Mutating a minibinder against ribosomal protein S10

The target is ribosomal protein S10 from an unclassified Nitzschia: MEEIIVNRVRVRIESYNHRSLNFAQKYIINTLKISSKILFINLISLPMTKKIYCVLRSPHVDKDSREHFEIRTHKRILDIYYNSKFNIVNFFDFINLNLSPEIFFRVIAI

The starting binder has 68 residues: SLSPAEKREQRAFFEENYGRFKAAFLQYRRELAEDRLEREGGPPFDRAAAERRFERAFARQMEALRPN

Backbone model:
């Protein structure tokens, strides 16, 4: 009896630009689907995180003069199930080389 | 690392599917370019020139995958 050994890998993508992340997600999924060794892909959208900075505009402290700015980080998880005979690492290297620079791409599970 | 047989199989896979990889890459690059133009403005998008640039970029990326 021959068993198909299924490996799982988790990929995390992040960006400060929500639309760029959507384009990248679509590209990654479309590219992965070219290979028959990729069995299925589970997409998980993580909550956006905000980092808020409060900066005083003047040396004189005044609550009305405070400025706030925030950095939003948009996040996605892709759980990829693939045939163990497939070299997924080189495939990820190819994808990462083609991604726009504002996309942070990281493989979480080895 | 890959065995010689595995390297041959991987190379064949990329060669056999070159058009599909190219299509996915070009679509991605077009979407980025159109989004940037929509948000920032500028001269009309010259699709033919952009396609040639994207095709050259893709060819460079595929060349980077060649072993040795």
């Amino acid at each position: 009896m021959e068993e198909i050994i299924v490996n799982r890998v988790r990929v995390r993508i992040e960006s400060y630009n929500h639309r760029s992340l959507n384009f990248a997600q679509k590209y990654i999924i479309n590219t992965l689907k070219i290979s028959s060794k990729i069995l299925f892909i589970n997409l998980i959208s993580l909550p956006m995180t905000k980092k808020i900075y409060c900066v005083l505009r003047s040396p004189h402290v005044d609550k009305d003069s405070r400025e706030h700015f925030e950095i939003r980080t948009h996040k996605r998880i892709l759980d990829i199930y693939y045939n163990s005979k497939f070299n997924i690492v080189n495939f990820f290297d190819f994808i990462n080389l083609n991604l726009s620079p504002e996309i942070f791409f990281r493989v979480i599970a080895i | 690392s890959l065995s010689p047989a595995e390297k041959r199989e991987q190379r064949a896979f990329f060669e056999e599917n070159y058009g599909r990889f190219k299509a996915a890459f070009l679509q991605y690059r077009r979407e980025l370019a159109e989004d940037r133009l929509e948000r920032e403005g500028g001269p009309p998008f010259d699709r033919a020139a952009a396609e040639r640039r994207f095709e050259r970029a893709f060819a460079r990326q595929m060349e980077a995958l060649r072993p040795n």

Every structure and effect described here is computed, not measured.

Is it true, as my colleague thinks, that Q61->Y makes the starting binder bind more poorly? Yes, far more poorly, by prediction. Q61, in the binder's second helix, rests against the target's L97 and N98. The tyrosine instead meets the target's V55 and hydrogen-bonds to the backbone of L56, because the binder settles in a different pose. The original site may not accommodate it, and the starting design remains the running best.

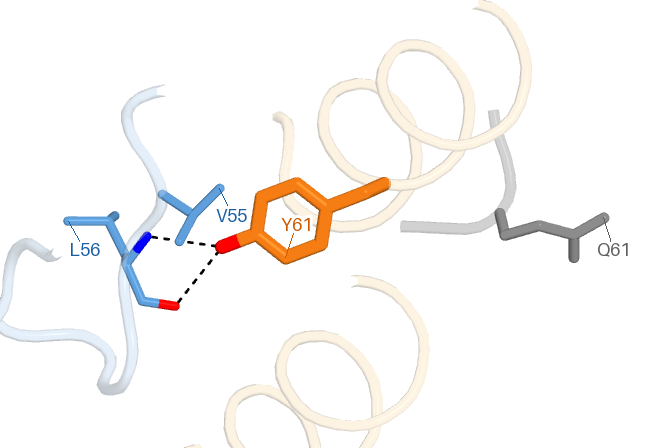
Q61->Y by target V55 and L56, with the old binder overlaid on the new pose, the old side chain gray, the new one orange and target residues blue. Dashes in these pictures mark polar contacts in a single prediction; the discussion ignores those that don't recur across predictions.

Can you tell me whether F21->L with A24->L damages the interface? Yes, predicted binding suffers greatly. In the binder's first helix, F21 nestles among the target's T31, I34, F91 and F94, while A24 lies against its Y27. The variant has no reliable placement. Leucine may be too bulky at 24, but this step cannot separate the mutations.

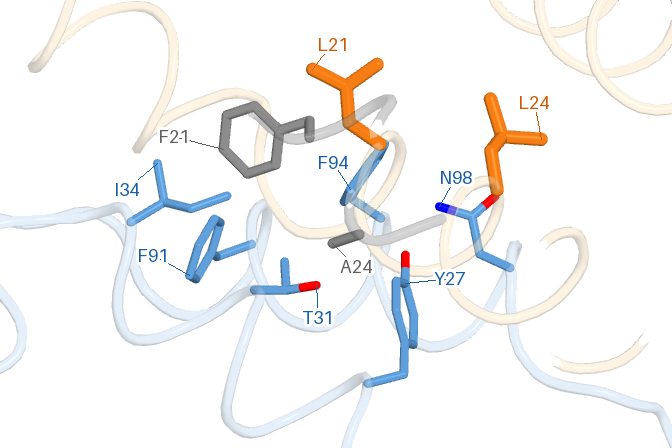
F21->L and A24->L overlaid on the earlier pose, near target Y27, T31, I34, F91 and F94.

True or false: F13->M with D35->A would boost affinity. False; predicted affinity falls sharply. On the first helix, F13 touches the target's S35, and D35 lies against its F23 and forms a salt bridge with its R19. The variant adopts another pose, in which M13 has no lasting partner and A35 makes a backbone hydrogen bond with the target's P101. Losing contacts at widely separated points plausibly unseats the helix.

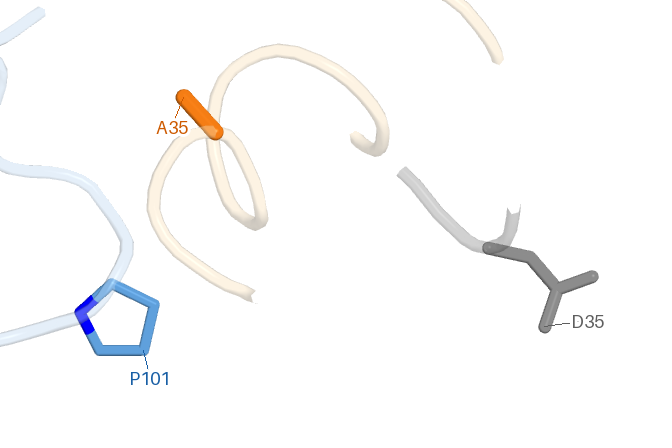
D35->A by target P101, with the old binder overlaid on the new pose.

Would Q27->N with M62->F be a gain or a loss? Neither, in the prediction. First-helix Q27 only grazes the target's K26 and N30, and the shorter asparagine keeps no regular contact. In the second helix, F62 leans on the target's F94 just as methionine does. The binder's L32 picks up the target's F23, to no evident benefit, and the running best is unchanged.

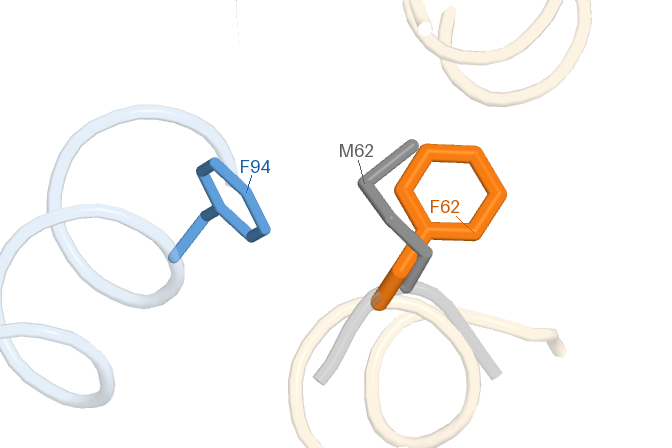
M62->F beside target F94.

Does F21->D with E31->V represent an improvement? No, a large predicted regression, with no dependable pose. Aspartate would bring a charge into the target's hydrophobic patch of I34, F91 and F94, where shedding water is costly. Valine gives up first-helix E31's salt bridge to the target's K26 and may not reach its F23. Either could account for the result.

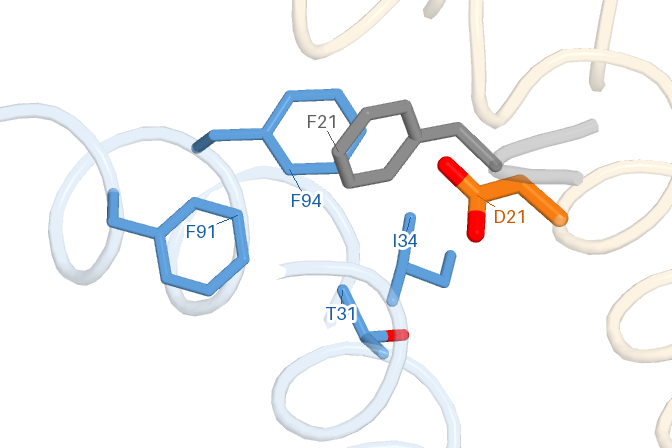
F21->D overlaid on the earlier pose, among target T31, I34, F91 and F94.

Suppose L2->M and F21->L were present. Would this become a poorer binder? No, it is predicted to be a better one, and it becomes the running best. Position 2, in the binder's opening loop, brushes the target's N87 and N90 with either side chain. L21 lets go of the target's T31 but keeps I34, F91 and F94, and the binder's L32 gains the target's F23. Leucine may fit the patch more comfortably, though neither mutation can claim sole credit. Its acceptance here casts suspicion on A24->L in the earlier pair.

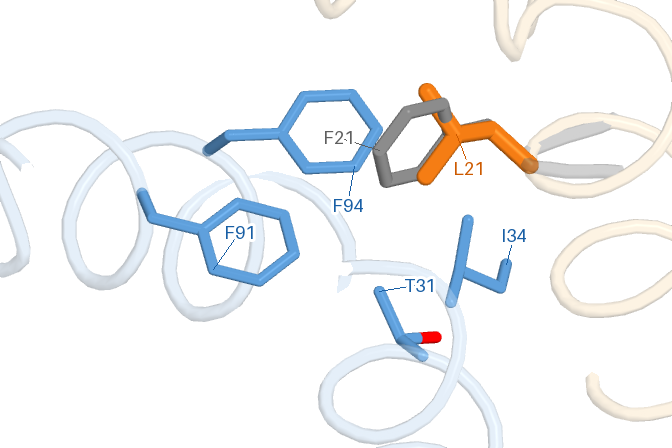
F21->L among target T31, I34, F91 and F94.

My colleague thinks A24->V binds more poorly than the running best; do you agree? No, predicted binding is comparable. Valine keeps alanine's contact with the target's Y27 and adds N30, while the binder's Q61 slips off the target's L97. There seems to be room for a little more bulk but no reward for it, so alanine stays.

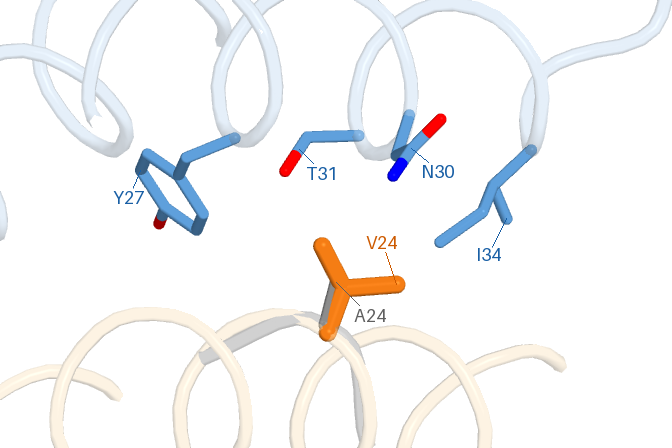
A24->V near target Y27, N30, T31 and I34.

Would you be able to tell me whether A24->V with R39->H harms the interface? Yes, computed binding is far worse, and no convincing pose emerges. Since valine alone is tolerated, R39->H or the combination is implicated. R39, late in the first helix, sits near the target's R19, so removing a positive charge might have been expected to relieve repulsion. The contacts do not explain this loss.

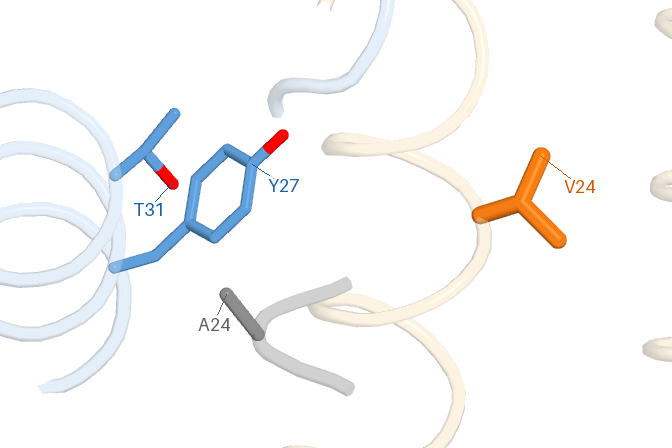
A24->V overlaid on the earlier pose, near target Y27 and T31.

True or false: E9->D would raise affinity. False; predicted affinity stays level. Neither acid holds a lasting contact with the target from this spot early in the first helix. Shortening the side chain while keeping its charge presumably changes little, and E9 is retained.

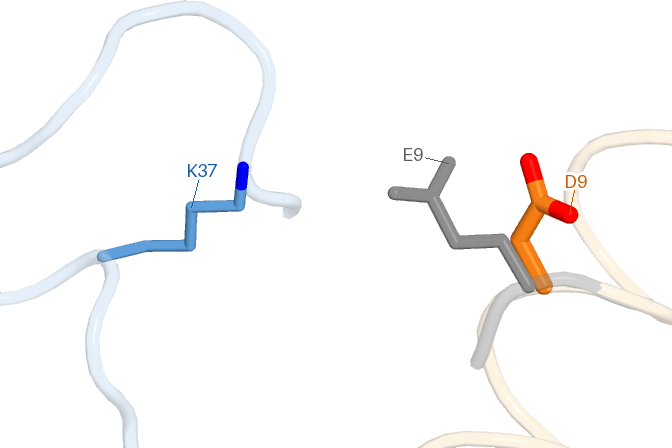
E9->D with target K37.

Would D35->H be a gain or a loss for binding? Neither is predicted. Histidine gives up the salt bridge with the target's R19 but still lies against R19 and F23, and adds a hydrogen bond to the target's N17. The binder's L32 moves from the target's F23 to S100. The salt bridge therefore appears replaceable when other contacts remain, though D35 stays in the running best.

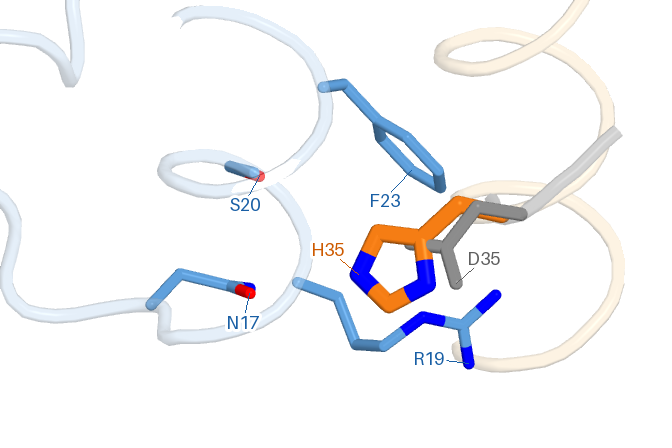
D35->H near target N17, R19, S20 and F23.

Is R20->E an improvement? No; modelled binding is neither better nor worse. Both side chains rest on the target's I34 from the first helix. That contact probably uses their carbon stems, which would explain why reversing the charge matters so little. R20 is kept.

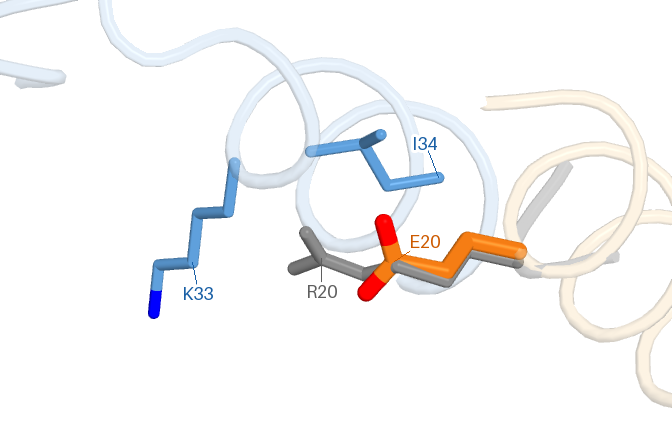
R20->E beside target K33 and I34.

Suppose Q61->F were introduced. Would binding weaken? No, it is predicted to strengthen, giving a new running best. Glutamine touches only the target's L97, whereas the phenylalanine ring lies across its N90, D93 and F94. The binder's Q10 gains contact with the target's N87, including a hydrogen bond to its backbone, and the binder's F25 reaches the target's Y27. Meanwhile the binder's M62 and L65 leave the target's F94, and D35 loses its packing against the target's R19 while keeping the salt bridge.

The broad nonpolar ring seems to cover this target helix well. Tyrosine's very different result could reflect its hydroxyl, but it was tried before L2->M and F21->L, so the surrounding sequence may matter too.

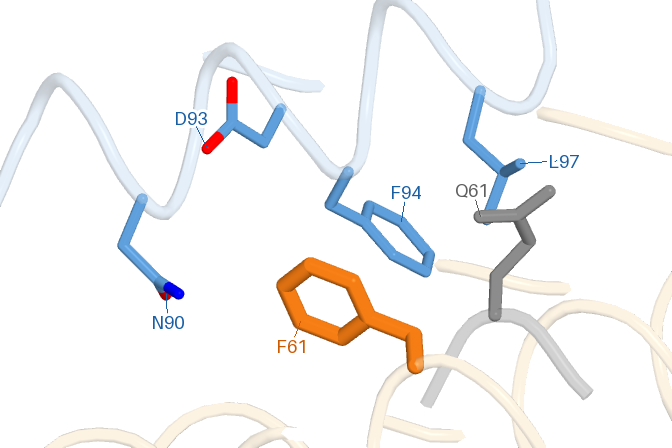
Q61->F by target N90, D93, F94 and L97, with the old binder overlaid on the new pose.

Is my colleague correct that L32->Q with D35->E binds more poorly than the running best? No, the two are predicted to bind similarly. On the first helix, Q32 keeps leucine's contact with the target's F23 and adds a hydrogen bond to its S100. E35 preserves the salt bridge and the F23 contact, and also leans on the target's R19. The new hydrogen bond may merely replace one with water, and the pair is not carried forward.

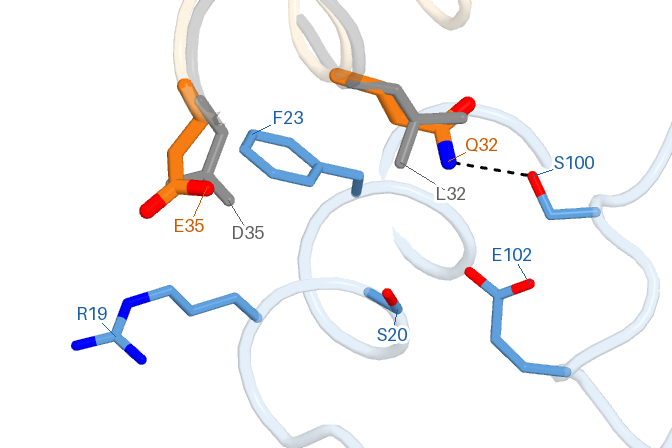
L32->Q and D35->E near target R19, S20, F23, S100 and E102.

Could you tell me whether Y28->W damages the interface? Yes, predicted binding suffers severely. First-helix Y28 fits among the target's F23, A24, Y27 and L99 and hydrogen-bonds to the backbone of S100. With tryptophan, no trustworthy pose is found. The larger ring lacks the hydroxyl and probably cannot fit the same pocket.

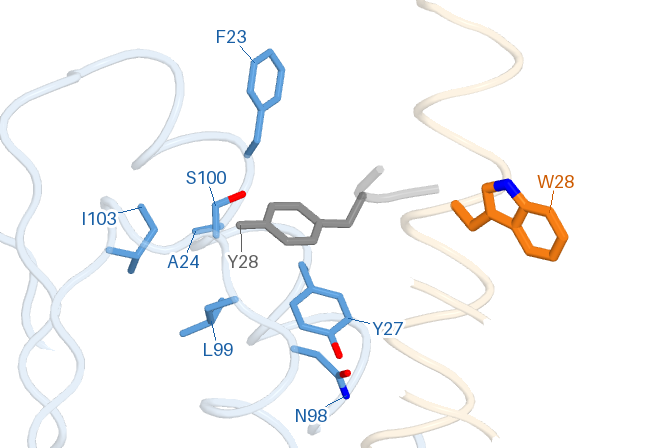
Y28->W overlaid on the earlier pose, near target F23, A24, Y27, L99 and S100.

True or false: M2->L with Q10->E would boost affinity. False; predicted affinity drops steeply, and the binder's placement becomes uncertain. M2 now rests on the target's N87 and N90, and first-helix Q10 hydrogen-bonds to N90 and the backbone of N87. Glutamate cannot donate hydrogen bonds as glutamine's amide does. That makes it the likelier cause, since the starting design docks with L2, but it is not tested alone.

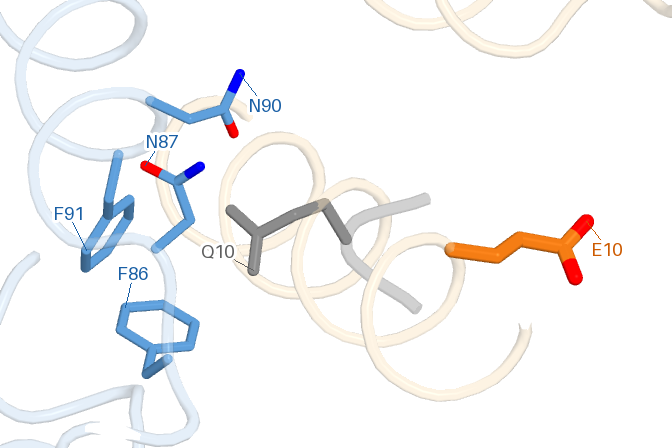
Q10->E overlaid on the earlier pose, near target F86, N87, N90 and F91.

Would R36->H be a gain or a loss? Neither one, as modelled. R36, on the first helix, forms a salt bridge with the target's E102, and the shorter histidine finds no regular partner. This charge pair may be too exposed to water to contribute much. The running best keeps R36.

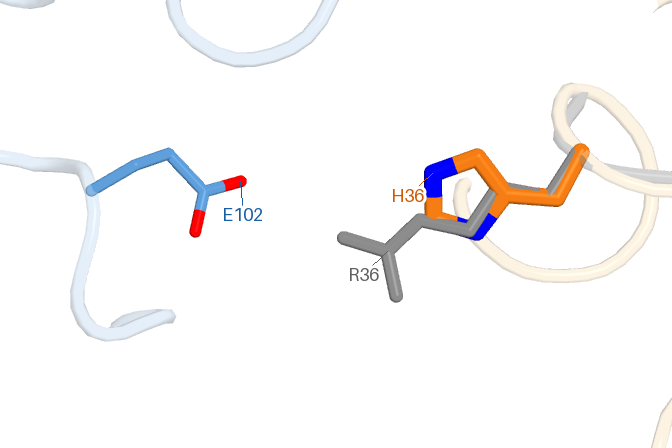
R36->H with target E102.

Does L65->M represent an improvement in binding? No; the prediction is about the same. Near the end of the second helix, leucine and methionine alike only skim the target's N90. So marginal a contact probably cannot distinguish between two similar nonpolar side chains, and L65 remains.

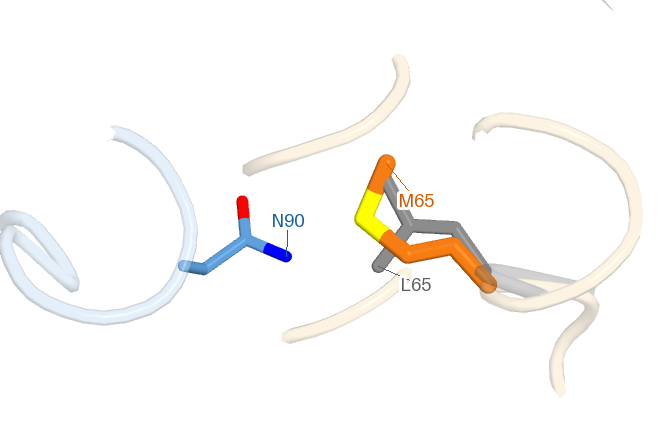
L65->M beside target N90.

The best design overall carries L2->M, F21->L and Q61->F, and is predicted to bind far better than the start, with a confidently modelled interface: SMSPAEKREQRAFFEENYGRLKAAFLQYRRELAEDRLEREGGPPFDRAAAERRFERAFARFMEALRPN

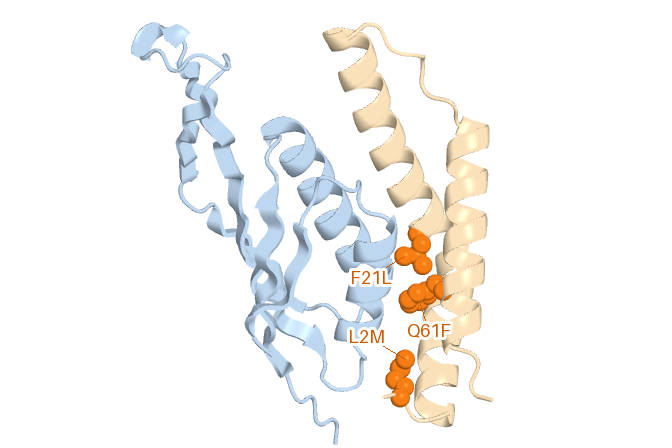
The final complex, with the target pale blue, the binder pale orange and the side chains that differ from the start as orange spheres.

The predictions favor a binder that covers the target's hydrophobic patch of I34, F91 and F94 with nonpolar side chains. The binder's F13, F14 and L21 do this from the first helix, and F54, F58 and F61 gather around the target's F94 from the second. Phenylalanine at 61 is the one gain traced to a single mutation, while leucine at 21 arrives together with methionine at 2.

The predictions also favor keeping tyrosine at binder position 28, where it both fills a pocket and bonds to the target's backbone, glutamine at 10 facing the target's N87 and N90, and alanine or valine at 24. The binder's E31 and D35 complement the target's K26 and R19, although histidine or glutamate can serve at 35. Binder positions 9, 20, 27, 32, 36, 62 and 65 accept the substitutions tried without benefit.

The clearest things to avoid are tryptophan at 28 and, at least in the starting sequence, tyrosine at 61. Acids at 10 or 21, leucine at 24, valine at 31, histidine at 39, and methionine at 13 with alanine at 35 also warrant caution, though their predicted losses all come from paired mutations.